# Side-chain swaps in a minibinder against glutamyl-tRNA amidotransferase

## The target surface

The surface covered on this bacterial glutamyl-tRNA amidotransferase is almost entirely helical, with hydrophobic and aromatic side chains scattered among many charged ones. The binder is a 77-residue helical miniprotein. All structures and effects on binding described here are computed rather than measured, and may be mistaken.

Target sequence: MNLLEKIDSDLKAAIKSGDRIRVDTLKMLKSDVSYEKGKTGKELTDDQLLELVMRSAKRRRESIKEFQKGNRQDLVEREMKELAVVEEYLPKQMSEDEIDAFISDKLSAMGAVTQKDLGRIMGEIMKELKGKADGSAVKTILSKKFENK

Starting binder: MTREELLNKIYFEGMDLIDEIMEKKGYGNPDLYYLEKELKDLFFDNEDDDNDDEDELDKIKAIFNEIVKKLKDILKQ

The predicted pose of the binder on its target:
Amino acid sequence: MNLLEKIDSDLKAAIKSGDRIRVDTLKMLKSDVSYEKGKTGKELTDDQLLELVMRSAKRRRESIKEFQKGNRQDLVEREMKELAVVEEYLPKQMSEDEIDAFISDKLSAMGAVTQKDLGRIMGEIMKELKGKADGSAVKTILSKKFENK
Amino acid sequence: MTREELLNKIYFEGMDLIDEIMEKKGYGNPDLYYLEKELKDLFFDNEDDDNDDEDELDKIKAIFNEIVKKLKDILKQ
Repeated sequence: MNLLEKIDSDLKAAIKSGDRIRVDTLKMLKSDVSYEKGKTGKELTDDQLLELVMRSAKRRRESIKEFQKGNRQDLVEREMKELAVVEEYLPKQMSEDEIDAFISDKLSAMGAVTQKDLGRIMGEIMKELKGKADGSAVKTILSKKFENK
Repeated sequence: MTREELLNKIYFEGMDLIDEIMEKKGYGNPDLYYLEKELKDLFFDNEDDDNDDEDELDKIKAIFNEIVKKLKDILKQ
């Protein structure tokens, strides 16, 4: 069962059980899929769908931070419940330390590399870490490895 | 215009506005949170119905127009 089929199946089950938070969250994910599909006219690959779910989780984490600053605990609680549902469809996320270690090992295996290689190396790392790490975090950590040279 | 065509049109227009607000003003706007939910509810509550009656489509358009007006007000802030 691919990721979209799992989301569809879980939405039907959530409707049947009356789990309102889960229904609302999965409907929003399906809306996001329809929106992305409309931009290209093509079905999303499993990798594109995984990236979409990652962005949804990131957006919710940022909203939680802003709602906390604004003392909107009602919205913090709602977003946290929705985030938990979204995270059911993601692999375990790597910490910054785990990302840093992965990048260091990758670079050491490549031998002598320069800033000219940055784009190629970024592409290889993102392919290997798809779904497990935020692209912005990878880019920041990778770029720092070259700044001290 | 069919119901499906109307729903797809209003959804894409609404989400483009929401994306623009998020890029310019950031995440976490409480009004934006509720408006996005209203837009998605409008889409999903109406997609399983084949009723192309003009009065029904006008009701959908009216709700969408209210959502868009509020989204544009956020952009102007």

Each trial applies one or more swaps to the incumbent, the best design so far, and is compared with it. Swaps always name binder residues. The starting design has no reliably modelled position on the target, so its contacts cannot be assigned.

## The binder's first two helices and their connecting loop

Trial 1, F12N, replaces an aromatic ring in helix 1 with a small amide. The swap is predicted to be tolerated but brings no gain. Placement on the target stays uncertain, and the starting design remains the incumbent.

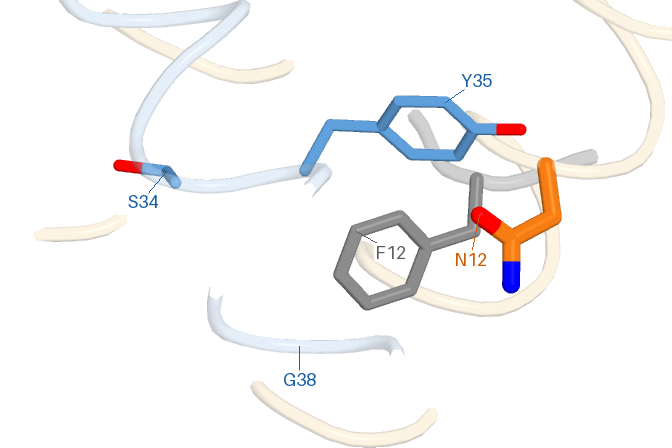
F12N near target S34, Y35 and G38, with the old side chain gray, the new one orange and target residues blue. Here and below, any dashes link polar atoms that lie close in one sampled model; the text goes by what most predictions agree on, which may be fewer bonds.

In trial 2, F44E puts an acid in place of a helix 2 phenylalanine. Predicted affinity is lower. Lost hydrophobic surface could be responsible, though neither design docks clearly enough to tell.

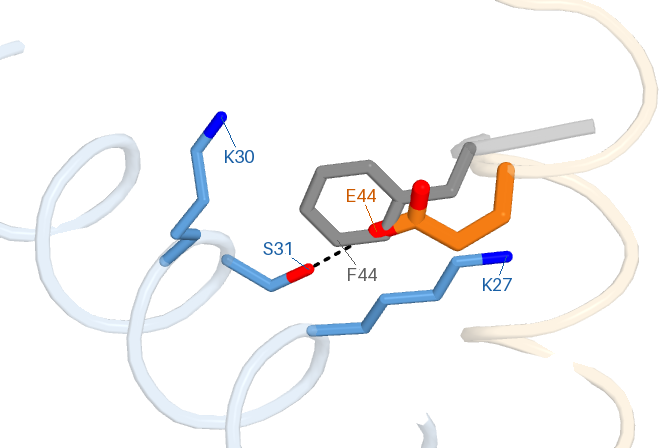
F44E with target K27, K30 and S31.

Trial 3, E36G, removes an acidic side chain from helix 2. The design ranks lower and its position is still unresolved. Glycine tends to destabilize helices, which may contribute.

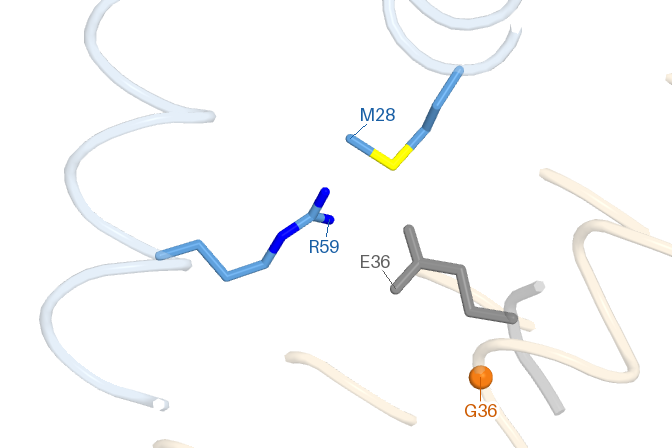
E36G with target M28 and R59.

Trial 4 tests P30V, exchanging the proline near the start of helix 2 for a branched hydrophobic residue. This is predicted to be harmless, but no defined interface emerges and the swap is not kept.

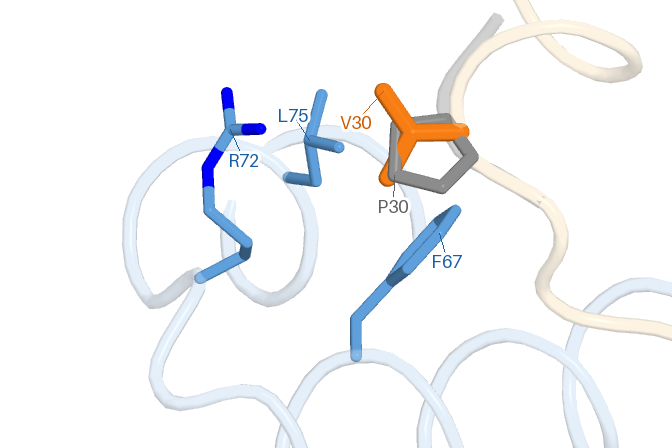
P30V with target F67, R72 and L75.

Trial 5, D16T+K37P, removes an acid from helix 1 and a base from helix 2. Together they are expected to reduce affinity, and docking remains uncertain. A proline within a helix is a plausible liability, although its effect is not isolated.

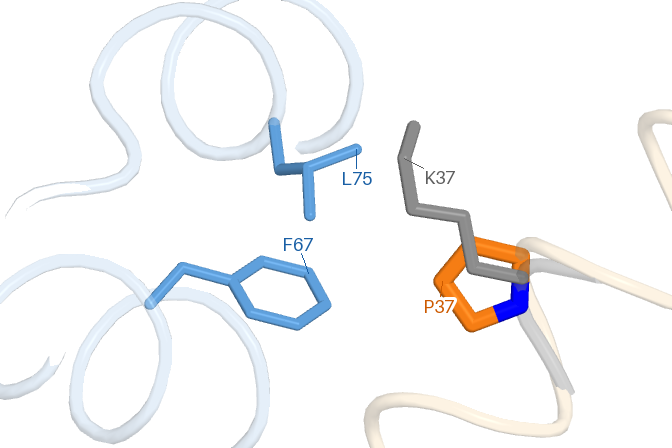
K37P with target F67 and L75, the old binder laid onto the new pose.

Trial 6, F12M+Y33D, replaces an aromatic residue in each of these helices. The pair is predicted to be damaging. With no trustworthy contacts, the loss cannot be traced to either swap.

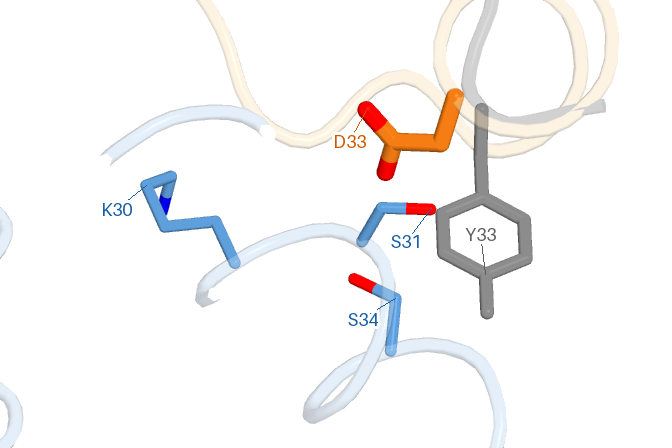
Y33D with target K30, S31 and S34, the old binder laid onto the new pose.

In trial 7, G28I+E36D adds bulk to the connecting loop and shortens a helix 2 acid. Predicted affinity is lower, and the unsettled model offers no explanation.

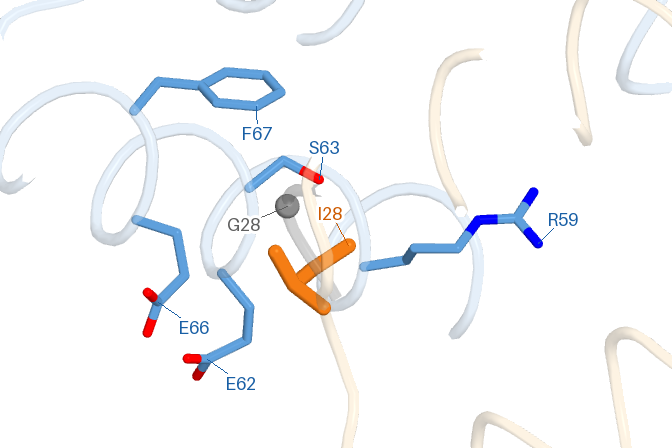
G28I with target R59, E62, S63, E66 and F67.

Trial 8, Y33H+K40I, gives helix 2 a smaller ring and trades a charge for a hydrophobic group. It ranks about level with the incumbent and is not carried forward. Contacts can nevertheless be read: H33 hydrogen-bonds to target E79, and I40 rests against target K27, M28 and S31. A better-defined placement thus need not mean higher predicted affinity.

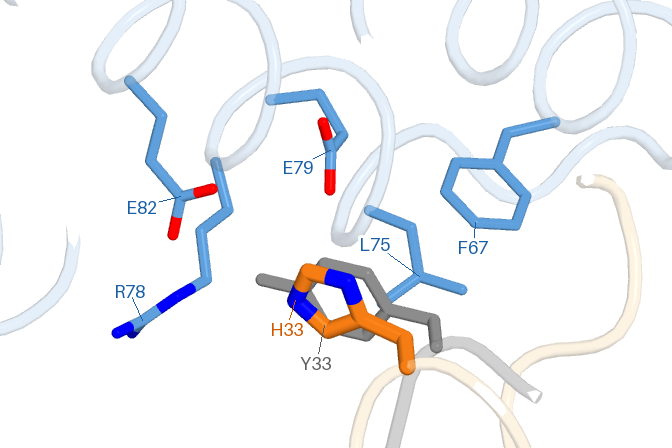
Y33H with target F67, L75, R78, E79 and E82.

Trial 9, G28L+P30Y, installs larger side chains in the loop and at the start of helix 2. The combination is predicted to be harmful, with no dependable placement. Glycine and proline both shape turns, so the local backbone may suffer.

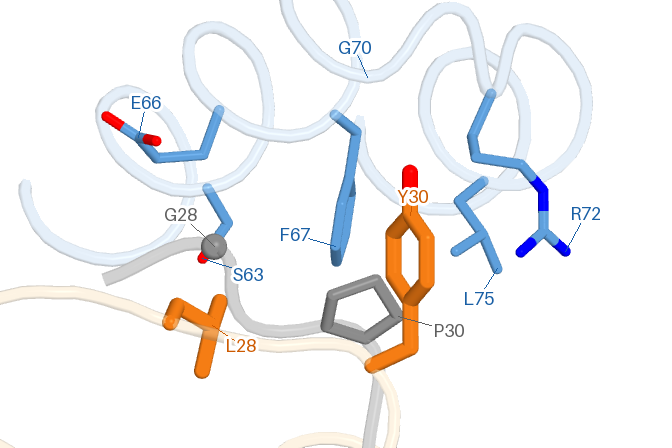
G28L+P30Y with target S63, E66, F67, G70, R72 and L75.

Trial 10 changes the loop glycine alone, with G28Y. The design ranks lower and has no settled position. Along with trials 7 and 9, this suggests that the loop accommodates bulk poorly here.

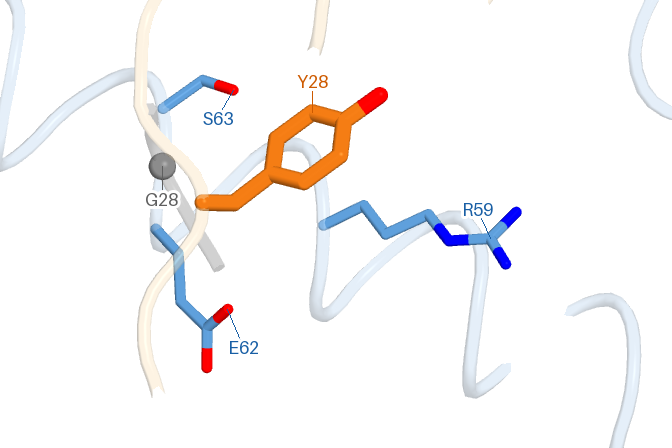
G28Y with target R59, E62 and S63, the old binder laid onto the new pose.

## The middle of helix 2 and the neighboring loop

Trial 11, K40R, keeps a positive charge but spreads it over a guanidinium group. Predicted affinity is essentially unchanged, docking stays ambiguous, and the swap is dropped.

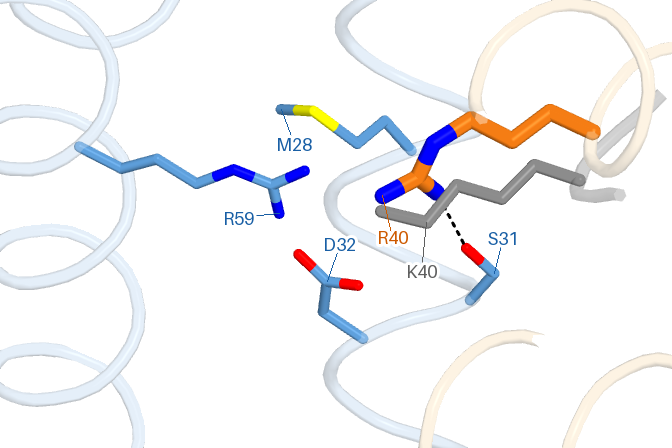
K40R with target M28, S31, D32 and R59.

Trial 12, K37R, makes the same exchange one helical turn earlier, at a lysine with no assignable contacts. It is expected to enhance affinity, and the design becomes the incumbent. The binder now has a defined position, with R37 lying against target M28 and forming salt bridges to target E79 and E82. Arginine's reach and broad hydrogen-bonding group probably suit these acids well enough to offset the nearby positive charge of target R60.

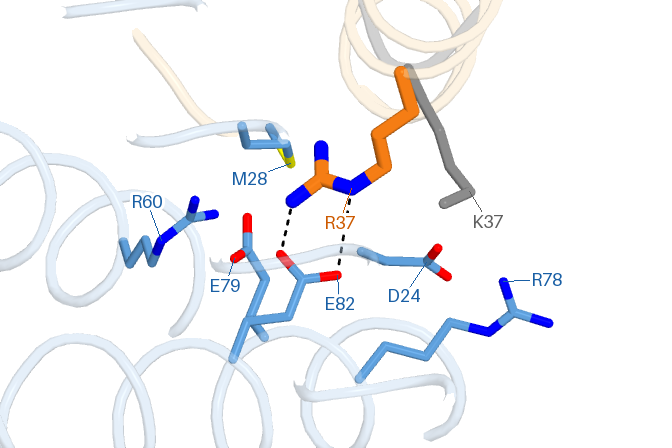
K37R with target D24, M28, R60, R78, E79 and E82.

Trial 13 is Y33S+R37L. In the incumbent, Y33 contacts target F67, L75, R78 and E79 and hydrogen-bonds to E82, while R37 bridges to target E79 and E82. Predicted affinity is lower. The binder shifts, leaving S33 against target S63, E66 and F67, and L37 against target L75.

Binder M15 and D19 now reach target R59, and binder Y34 meets target F67. However, binder Y11, Y27 and P30 lose their respective contacts with target Y35, R59 and L75. The two original side chains probably hold helix 2 in register at the acidic patch, though their contributions are not separated here.

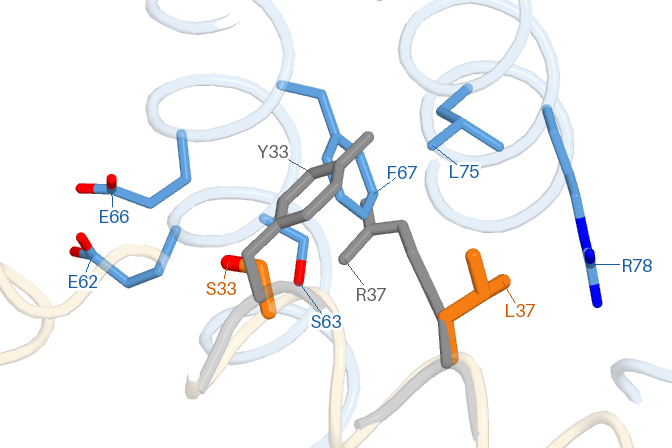
Y33S+R37L with target E62, S63, E66, F67, L75 and R78, the old binder laid onto the new pose.

Trial 14 applies G28Y to the incumbent carrying R37, where the loop glycine only grazes target S63, E66 and F67. The swap is predicted to be damaging. Y28 gains contact with target E66, but binder Y33 moves its hydrogen bond from target E82 to E79, and binder R37 comes close to the like charge of target R78. The added bulk appears to disturb the neighboring polar network.

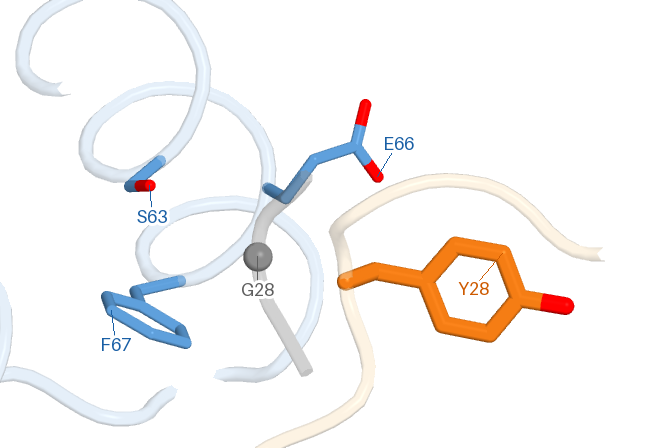
G28Y with target S63, E66 and F67.

Trial 15, K40V, replaces a lysine that lies along target M28 and S31 and forms a salt bridge with target D32, close to the positive target R59. The design ranks higher and becomes the incumbent. V40 nestles against target K27, M28 and S31, and binder D41 gains a salt bridge to target K27. Compact nonpolar contact and relief of repulsion may outweigh the lost ion pair. Isoleucine reached the same residues in trial 8 without a net gain, but alongside Y33H and without R37.

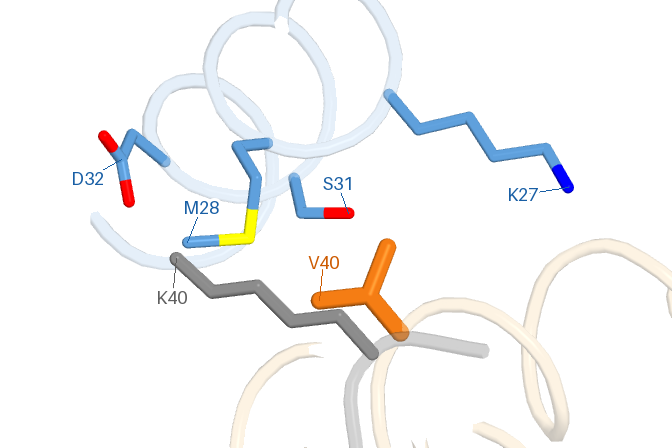
K40V with target K27, M28, S31 and D32.

Trial 16, R37A, truncates the arginine, which at this stage touches target M28 and pairs with target E82, near target R60. Predicted affinity is far lower, and the binder no longer has a reliable position. This single swap supports the inference that R37 anchors the interface, since a methyl group supplies neither its reach nor its charge.

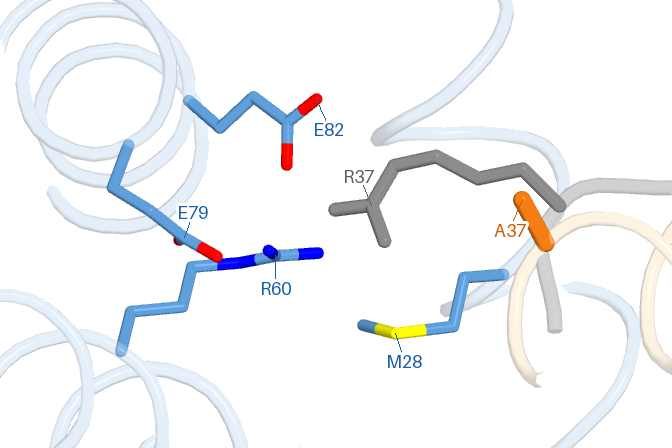
R37A with target M28, R60, E79 and E82.

## The surface around target S31 and Y35

Trial 17 is F12D+V40I. Binder F12 covers target Y35 and G38, and V40 sits against target K27, M28 and S31. The pair is expected to reduce affinity sharply, and the defined placement disappears. Putting a charge where a ring met Y35 is a likely cause, but crowding by isoleucine cannot be excluded. The tolerance of F12N in trial 1 says little here, because that design had no clear interface to lose.

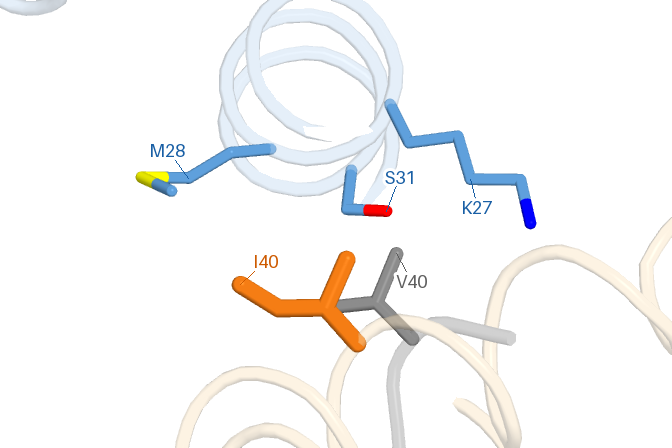
V40I with target K27, M28 and S31.

Trial 18 is Y11F+E36N. Binder Y11 contacts target S31 and Y35 and hydrogen-bonds to the S31 backbone. Binder E36 touches target M28 and forms a salt bridge with target R59, but lies near the like-charged target D32. The pair is predicted to be advantageous, and both swaps enter the incumbent.

F11 lies against target S31, S34 and Y35, N36 keeps the contact with target M28, and the backbone of binder Y27 gains a hydrogen bond to target S63. Better ring seating or removal of the repulsion with D32 may compensate for the lost polar bonds. Neither swap can be credited alone.

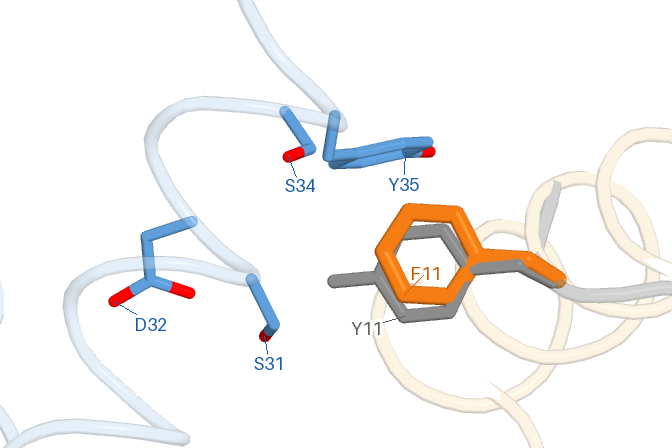
Y11F with target S31, D32, S34 and Y35.

Trial 19, M15R+D73E, changes a helix 1 methionine that leans on target Y35 and a helix 3 acid with no consistent target contact. The pair is predicted to be tolerated, without improvement, and the incumbent stays. R15 retains contact with target Y35, hydrogen-bonds to the side chain and backbone of target S31, and forms a salt bridge with target D32. Its approach to target R59 and the cost of shedding water may cancel these gains. E73 remains out of steady contact.

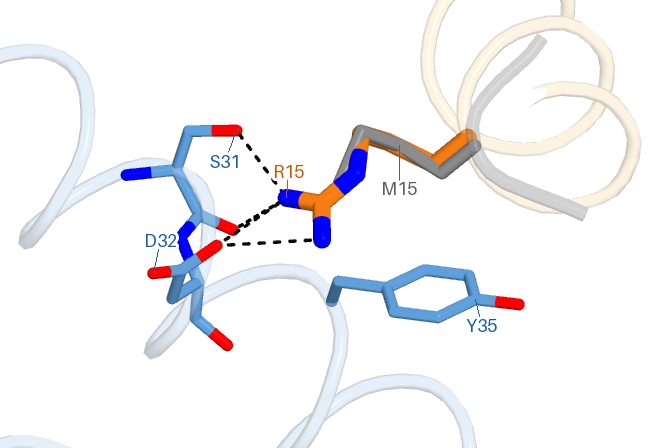
M15R with target S31, D32 and Y35.

## The assembled interface

The best design comes from trial 18 and carries Y11F+E36N+K37R+K40V. It ranks far higher than the start, and its interface is modelled with confidence.

Final binder: MTREELLNKIFFEGMDLIDEIMEKKGYGNPDLYYLNRELVDLFFDNEDDDNDDEDELDKIKAIFNEIVKKLKDILKQ

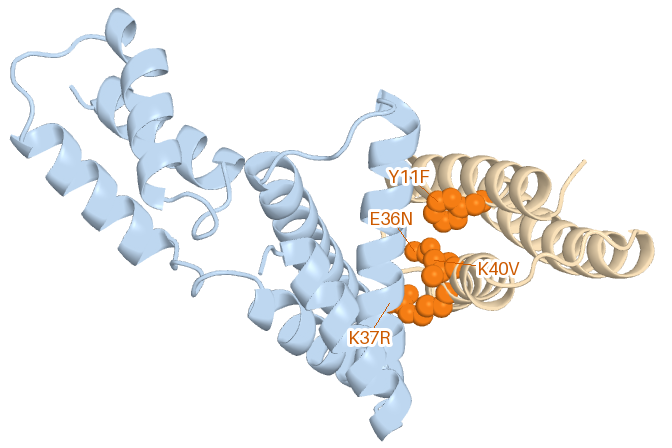
The whole final complex, with the target pale blue, the binder pale orange and side chains that differ from the start as orange spheres.

## What the predictions favor on this target

The clearest predicted preference is for arginine at binder position 37, reaching across target M28 to E82. Beside it, binder Y33 hydrogen-bonds to the same acid and, with binder P30 and Y34, covers the hydrophobic patch around target F67 and L75. Binder Y27 extends the interface to target R59, E62 and S63.

Target K27, M28 and S31 appear to suit a compact hydrophobic residue at binder position 40. Binder F44 adds nonpolar contact alongside, and binder D41 and D45 pair with target K27. On helix 1, binder F11, F12 and M15 gather around target Y35, to which binder D16 and D19 hydrogen-bond. A neutral amide at binder position 36 is favored in combination with F11.

The predictions argue against removing R37, placing bulk at binder G28, putting glycine at position 36, or replacing F44 with an acid. Acids at binder positions 12 and 33 also look unfavorable, though they are tested only alongside other swaps. Because target D32 lies near R59, a charge that pairs with one can be repelled by the other, and uncharged side chains there are predicted to serve at least as well.